Biochemist: The target is a DUF1444 family protein from an unclassified Butyrivibrio.

Target sequence: MNTEEFEKIIEKIYTDFSDVADRLSFKLLNLKKNKWVLSDVPYRQFEDLALVPIYVFDDDGGNGNVLIKNNHLRYWDITRKELWENVMENAVKIAPVKIRNIIQTLEEIRNIRIIGYENPDRMLVVSNEDNFFGAGAIFYPGVLKDLARRFGTDLYVVPASVHEVIVVSAKGKENGYDIIHEILEDVNAHDIPPMDILSNNVYLYDRKSDKLSICKGDK

Starting minibinder: SWLNVLLYLVMALEDDGDEEDRELKKLLIKLLEEAIAEFEENQREIREPQFGIITYRRPVNGEPF

Structural biologist: All structures and outcomes here are computed predictions, and no binding has been measured.

Biochemist: What does the first step, Glu14Phe + Leu24Tyr + Leu31Glu in the binder, do?

Structural biologist: Glu14 grazes target Lys173, Leu24 meets target Ile103, Tyr117 and Pro120, and Leu31 meets target Leu106, Ile112 and Ile114. The step is predicted to stabilize the complex and becomes the incumbent. Phe14 reaches target Ile102, Arg122 and Met123, Tyr24 keeps Ile103 and Tyr117, and Glu31 forms a salt bridge with target Arg110. Added nonpolar contact and charge pairing could both help, but their shares are unknown.

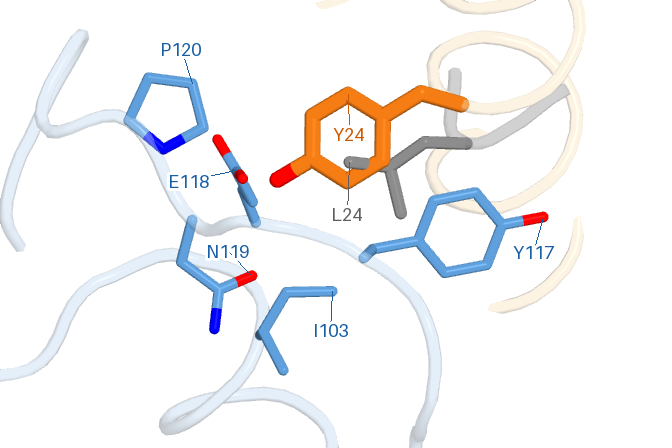
Leu24Tyr near target Ile103, Tyr117 and Pro120, with the old side chain gray, the new one orange and target residues blue. Here and below, any dashes link polar atoms that lie close in one sampled model; the text goes by what most predictions agree on, which may be fewer bonds.

Biochemist: What about Leu6Gly + Leu13Tyr + Glu48Leu?

Structural biologist: In the binder's first helix, Leu6 contacts target Ile102, Met123, Val125 and Ile166, and Leu13 contacts target Ile180. Glu48 hydrogen-bonds to the target's Met1 backbone. Predicted binding is severely impaired, and no reliable placement emerges. Glycine removes a nonpolar anchor and favors helices poorly, making it a plausible but unproven culprit.

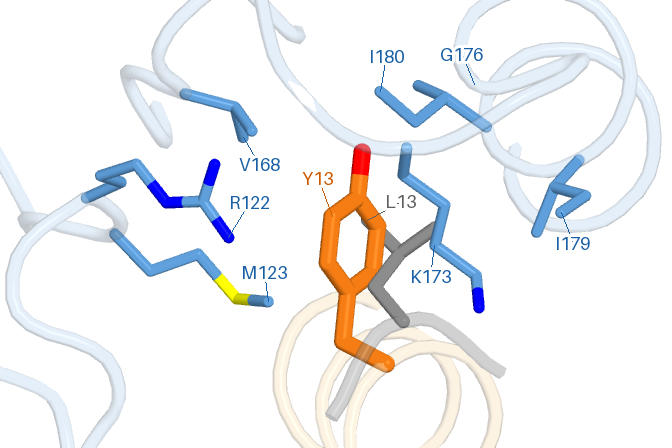
Leu13Tyr near target Arg122, Met123 and Ile180.

Biochemist: And Leu9Gln alone?

Structural biologist: Leu9, in that same helix, sits against target Met123, Ile166 and Ile180. The edit is far inferior by the score, leaving the binder's position uncertain. This greasy patch probably offers glutamine's amide nothing to hydrogen-bond with.

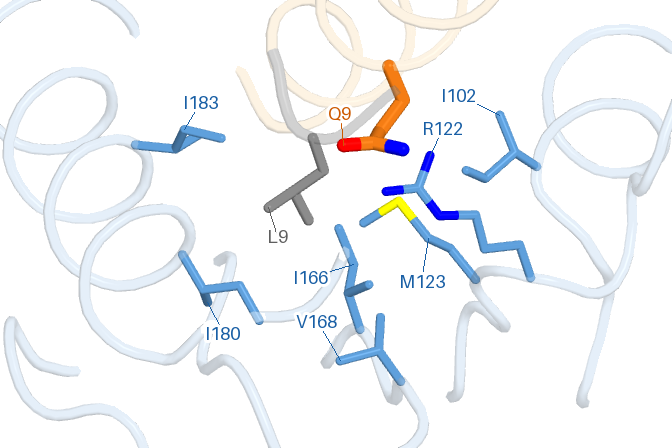
Leu9Gln among target Met123, Ile166 and Ile180.

Biochemist: How does Leu9Phe + Phe14Gln + Arg47Leu fare?

Structural biologist: Leu9 and Phe14 flank target Met123. Arg47, on the binder's first strand, contacts target Met195, hydrogen-bonds to His163 and pairs with Asp196. The step is predicted to destabilize the complex. Phe9 touches target Met123, Val168, Ile180 and Ile183 but not Ile166, while Gln14 and Leu47 find no lasting partner. Either the ring's bulk or the lost contacts could be responsible.

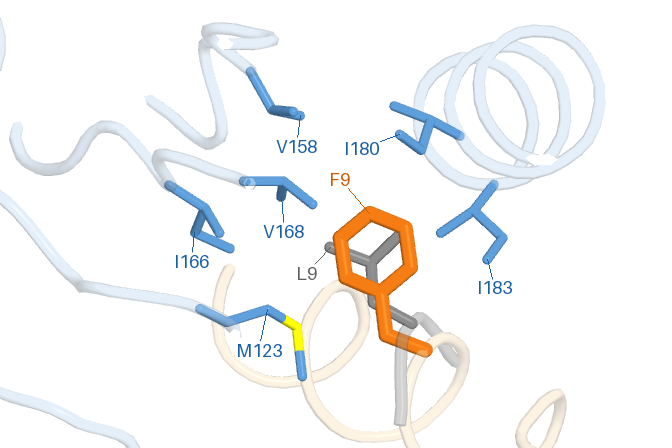
Leu9Phe among target Met123, Ile166, Val168 and Ile183.

Biochemist: What if Arg47Trp is the only edit?

Structural biologist: It replaces the same links to target His163, Met195 and Asp196. Predicted binding is essentially unchanged, so the incumbent stays. Trp47 makes no stable contact, though binder Ile46 and Glu48 pick up target Met195. The salt bridge seems dispensable, which points to positions 9 or 14 in the previous step.

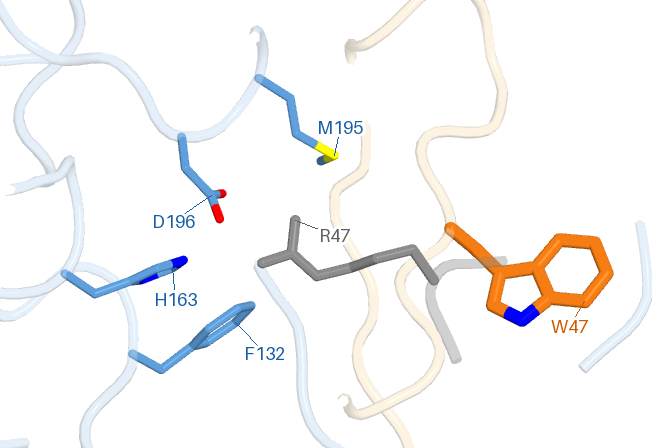
Arg47Trp near target His163, Met195 and Asp196.

Biochemist: What happens with Leu27Tyr?

Structural biologist: Leu27, in the binder's second helix, leans on target Tyr117. The edit is level with the incumbent by the score and is not kept. Tyr27 adds target Ile114, but binder Tyr24 and Leu28 lose target Ile103, perhaps an even trade.

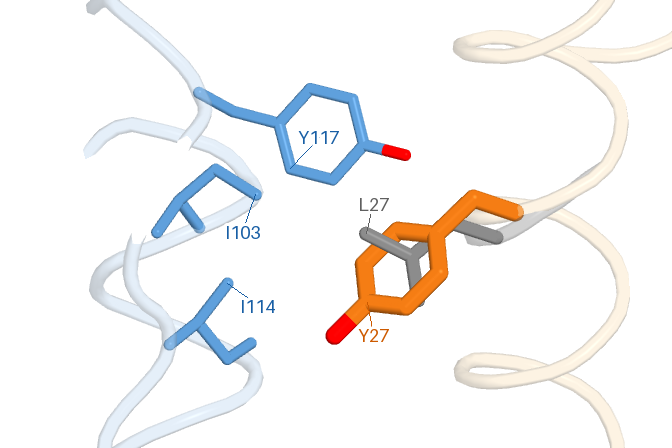
Leu27Tyr beside target Ile103, Ile114 and Tyr117.

Biochemist: And Asp15Gln?

Structural biologist: Asp15, in a binder loop, only brushes target Arg122. No real change in binding is predicted, and the edit is dropped. Gln15 has no consistent partner, so the original charge probably contributes little.

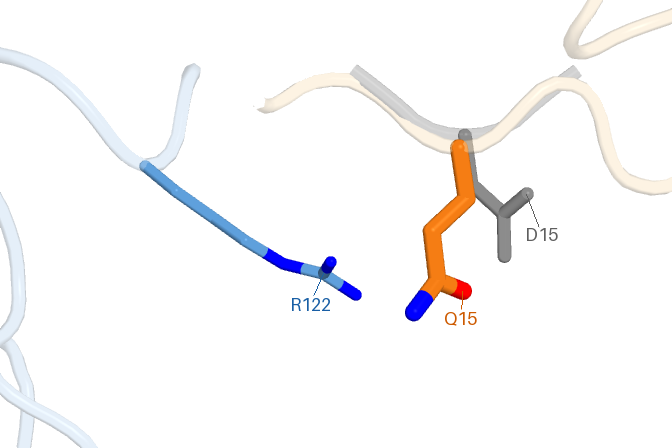
Asp15Gln near target Arg122.

Biochemist: Next is Leu27Gly + Arg44Met + Ile53Gln.

Structural biologist: Leu27 touches target Tyr117, and Arg44 skims target Ile109. Ile53 contacts target Val66 and Leu67, with a backbone hydrogen bond to the latter. Predicted stability holds about steady, and the incumbent remains. Gly27 hardly reaches Tyr117, Met44 has no regular contact, and Gln53 meets target Val66 and Lys69 while keeping the backbone bond. That bond may matter more than the side chain.

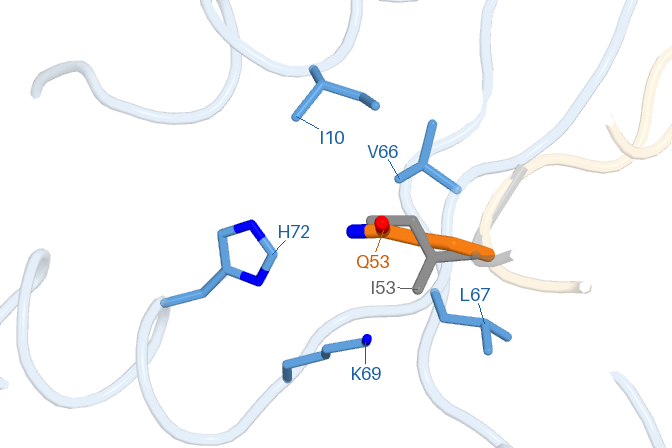
Ile53Gln beside target Val66, Leu67 and Lys69.

Biochemist: What of Tyr24Leu + Thr55Ile + Val60Pro?

Structural biologist: Tyr24 lies against target Ile103 and Tyr117. Thr55, on the binder's second strand, touches target Phe133 and hydrogen-bonds to Lys27 and the Asn65 backbone. Val60 has no steady partner. The score is about the same, so nothing carries forward. The binder shifts, with Ile55 now meeting target Met1 and Asp59. Leu24 retains both partners, and Pro60 stays free. Tyrosine at 24 may be optional, though the shift clouds the comparison.

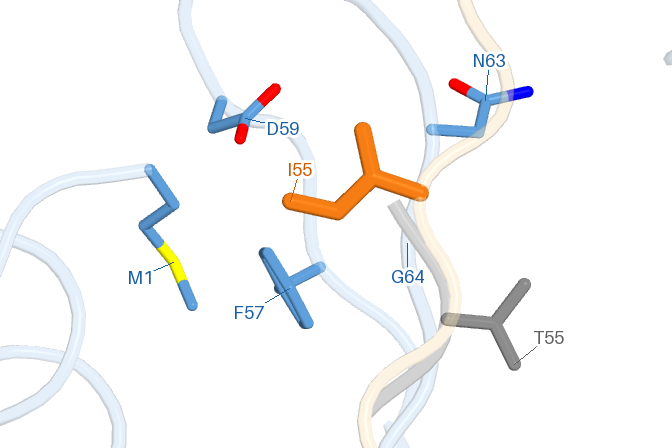
Thr55Ile near target Met1, Phe57 and Asp59, with the old binder overlaid on the new pose.

Biochemist: And Phe14Pro + Ile53Ala + Ile54Val?

Structural biologist: Phe14 contacts target Ile102, Arg122 and Met123, Ile53 meets target Val66 and Leu67, and Ile54 nestles among target Met1, Phe6, Phe57 and Val66. The step is predicted to leave binding much as it is, and the incumbent stands. Pro14 disengages, Ala53 preserves the backbone bond, and Val54 exchanges target Met1 for Ile10. Valine, also branched and nonpolar, plausibly fills isoleucine's role. Phe14 looks less than essential, unless other gains mask its loss.

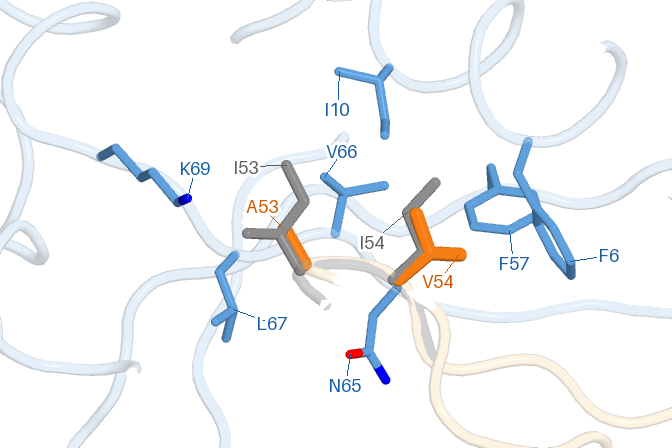
Ile54Val and Ile53Ala near target Phe6, Phe57, Val66 and Leu67.

Biochemist: What does Leu28Phe do?

Structural biologist: Leu28, in the binder's second helix, rests on target Ile102 and Ile103. The edit is predicted to impair binding. Phe28 keeps both and adds target Leu106, while binder Trp2 loses target Thr105. The contacts don't clearly explain this, but the ring may disturb how the helices sit.

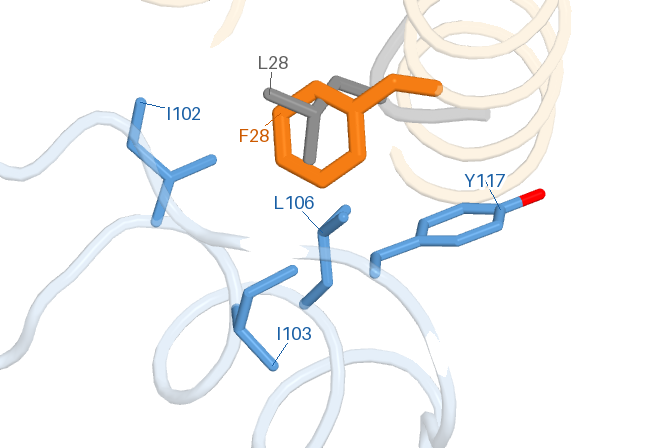
Leu28Phe against target Ile102, Ile103 and Leu106.

Biochemist: How about Leu13Lys + Glu38Ile + Phe65Tyr?

Structural biologist: Leu13 touches target Ile180, Glu38 forms a salt bridge with target Arg110, and the terminal Phe65 grazes target Asn63. The prediction is a strongly destabilized complex. Lys13 only approaches target Lys173, Ile38 hardly meets Arg110, and Tyr65 moves to target Ile109 and Asn131. Binder Leu9 also loses Ile180. Placing a charge by that nonpolar patch and removing a salt bridge are both possible causes.

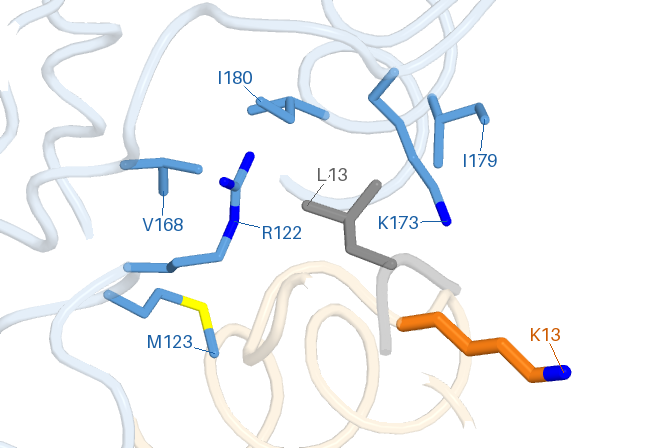
Leu13Lys near target Lys173, Ile179 and Ile180.

Biochemist: And Pro49Phe?

Structural biologist: Pro49, in the binder's first strand, has no persistent target contact. The edit is superior by the score and gives the new incumbent. Phe49 meets target Phe6, and binder Phe51 gains target Thr3, although binder Arg47 loses its polar links. The aromatic contact likely helps, and replacing proline may also suit the strand.

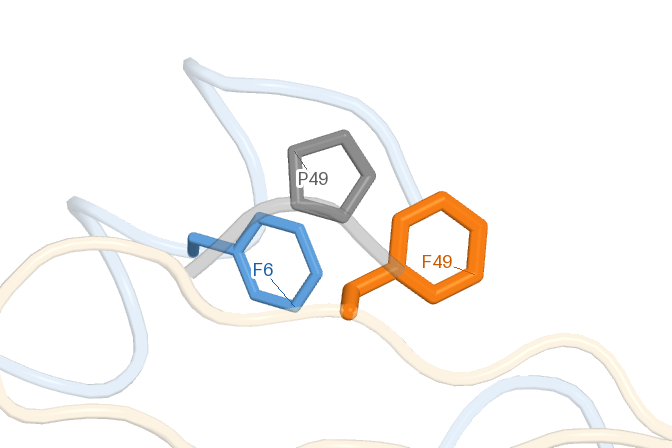
Pro49Phe beside target Phe6.

Biochemist: What comes of Ser1Tyr + Leu32Tyr + Phe51Tyr?

Structural biologist: Ser1 makes a backbone hydrogen bond with target Asp191, Leu32 contacts target Leu106, and Phe51 covers target Thr3, Phe6 and Glu7. The result is inferior to the incumbent by the score. Tyr1 adds target Pro193, and Tyr32 hydrogen-bonds to the target's Ile102 backbone, but Tyr51 retains only Phe6. Binder Leu6 loses target Ile102 and Met123, suggesting that the extra bulk unsettles existing packing.

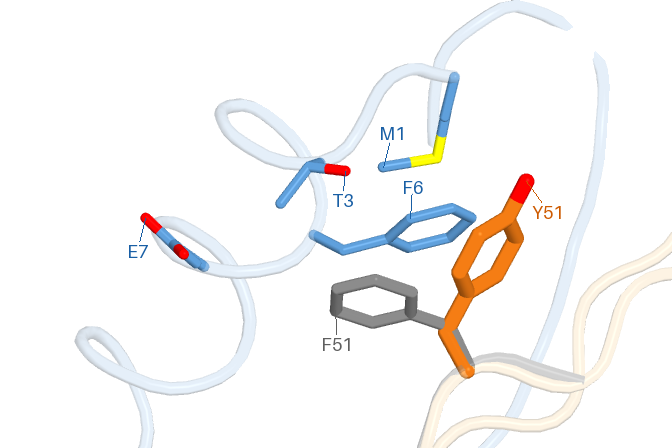
Phe51Tyr near target Thr3, Phe6 and Glu7.

Biochemist: And Trp2Ile + Phe49Leu + Tyr56Ser?

Structural biologist: Trp2 contacts target Thr105, Val125 and Ala160 and hydrogen-bonds to Glu164. Phe49 touches target Phe6. Tyr56 lies against target Met1, Phe6 and Phe57 and hydrogen-bonds to the backbone of Asp59, Asp60 and Gly62. Binding is predicted to be greatly impaired. The binder moves, Ile2 touches target Val125, Glu164 and Ile166 without the hydrogen bond, and Leu49 and Ser56 disengage. Losing these rings together probably costs both packing and polar anchoring.

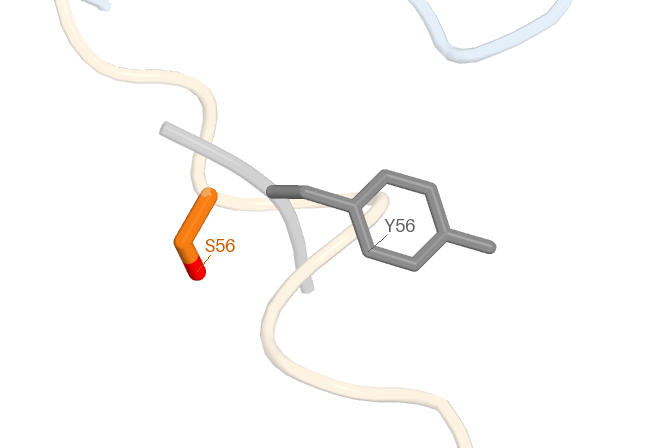
Tyr56Ser, with the old binder overlaid on the new pose and no target residue near enough to draw.

Biochemist: Which design comes out best overall?

Structural biologist: The one carrying Glu14Phe + Leu24Tyr + Leu31Glu + Pro49Phe, which is far superior to the start by the score and has a confidently predicted interface.

Final sequence: SWLNVLLYLVMALFDDGDEEDREYKKLLIKELEEAIAEFEENQREIREFQFGIITYRRPVNGEPF

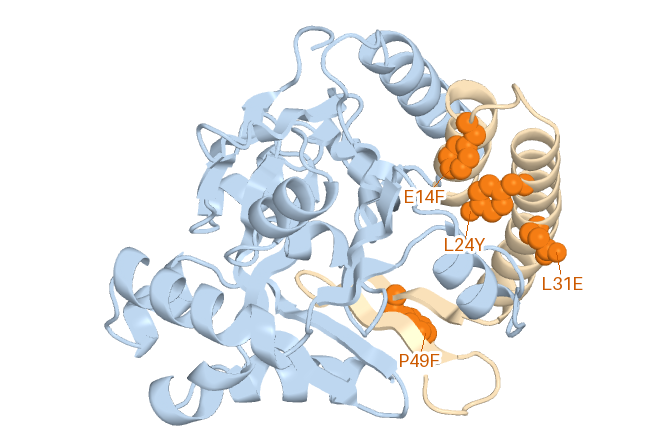
The whole final complex, with the target pale blue, the binder pale orange and side chains that differ from the start as orange spheres.

Biochemist: So what does this target want from a binder?

Structural biologist: The predictions favor a nonpolar first helix against target Met123, Ile166 and Ile180. Binder Leu9 has the clearest support, while Trp2, Leu6 and Leu13 are implicated only through combined edits. The second helix suits leucine at 28, against target Ile102, and probably acidic side chains at 31 and 38, facing target Arg110.

In the strands, they favor phenylalanine at 49 against target Phe6, probably supported by Phe51, a branched nonpolar residue at 54 and Tyr56. Binder positions 15, 27, 47 and 53 appear tolerant. The changes to avoid are polar side chains in the first helix's greasy face, extra bulk at 28, and removing the anchoring aromatic rings together.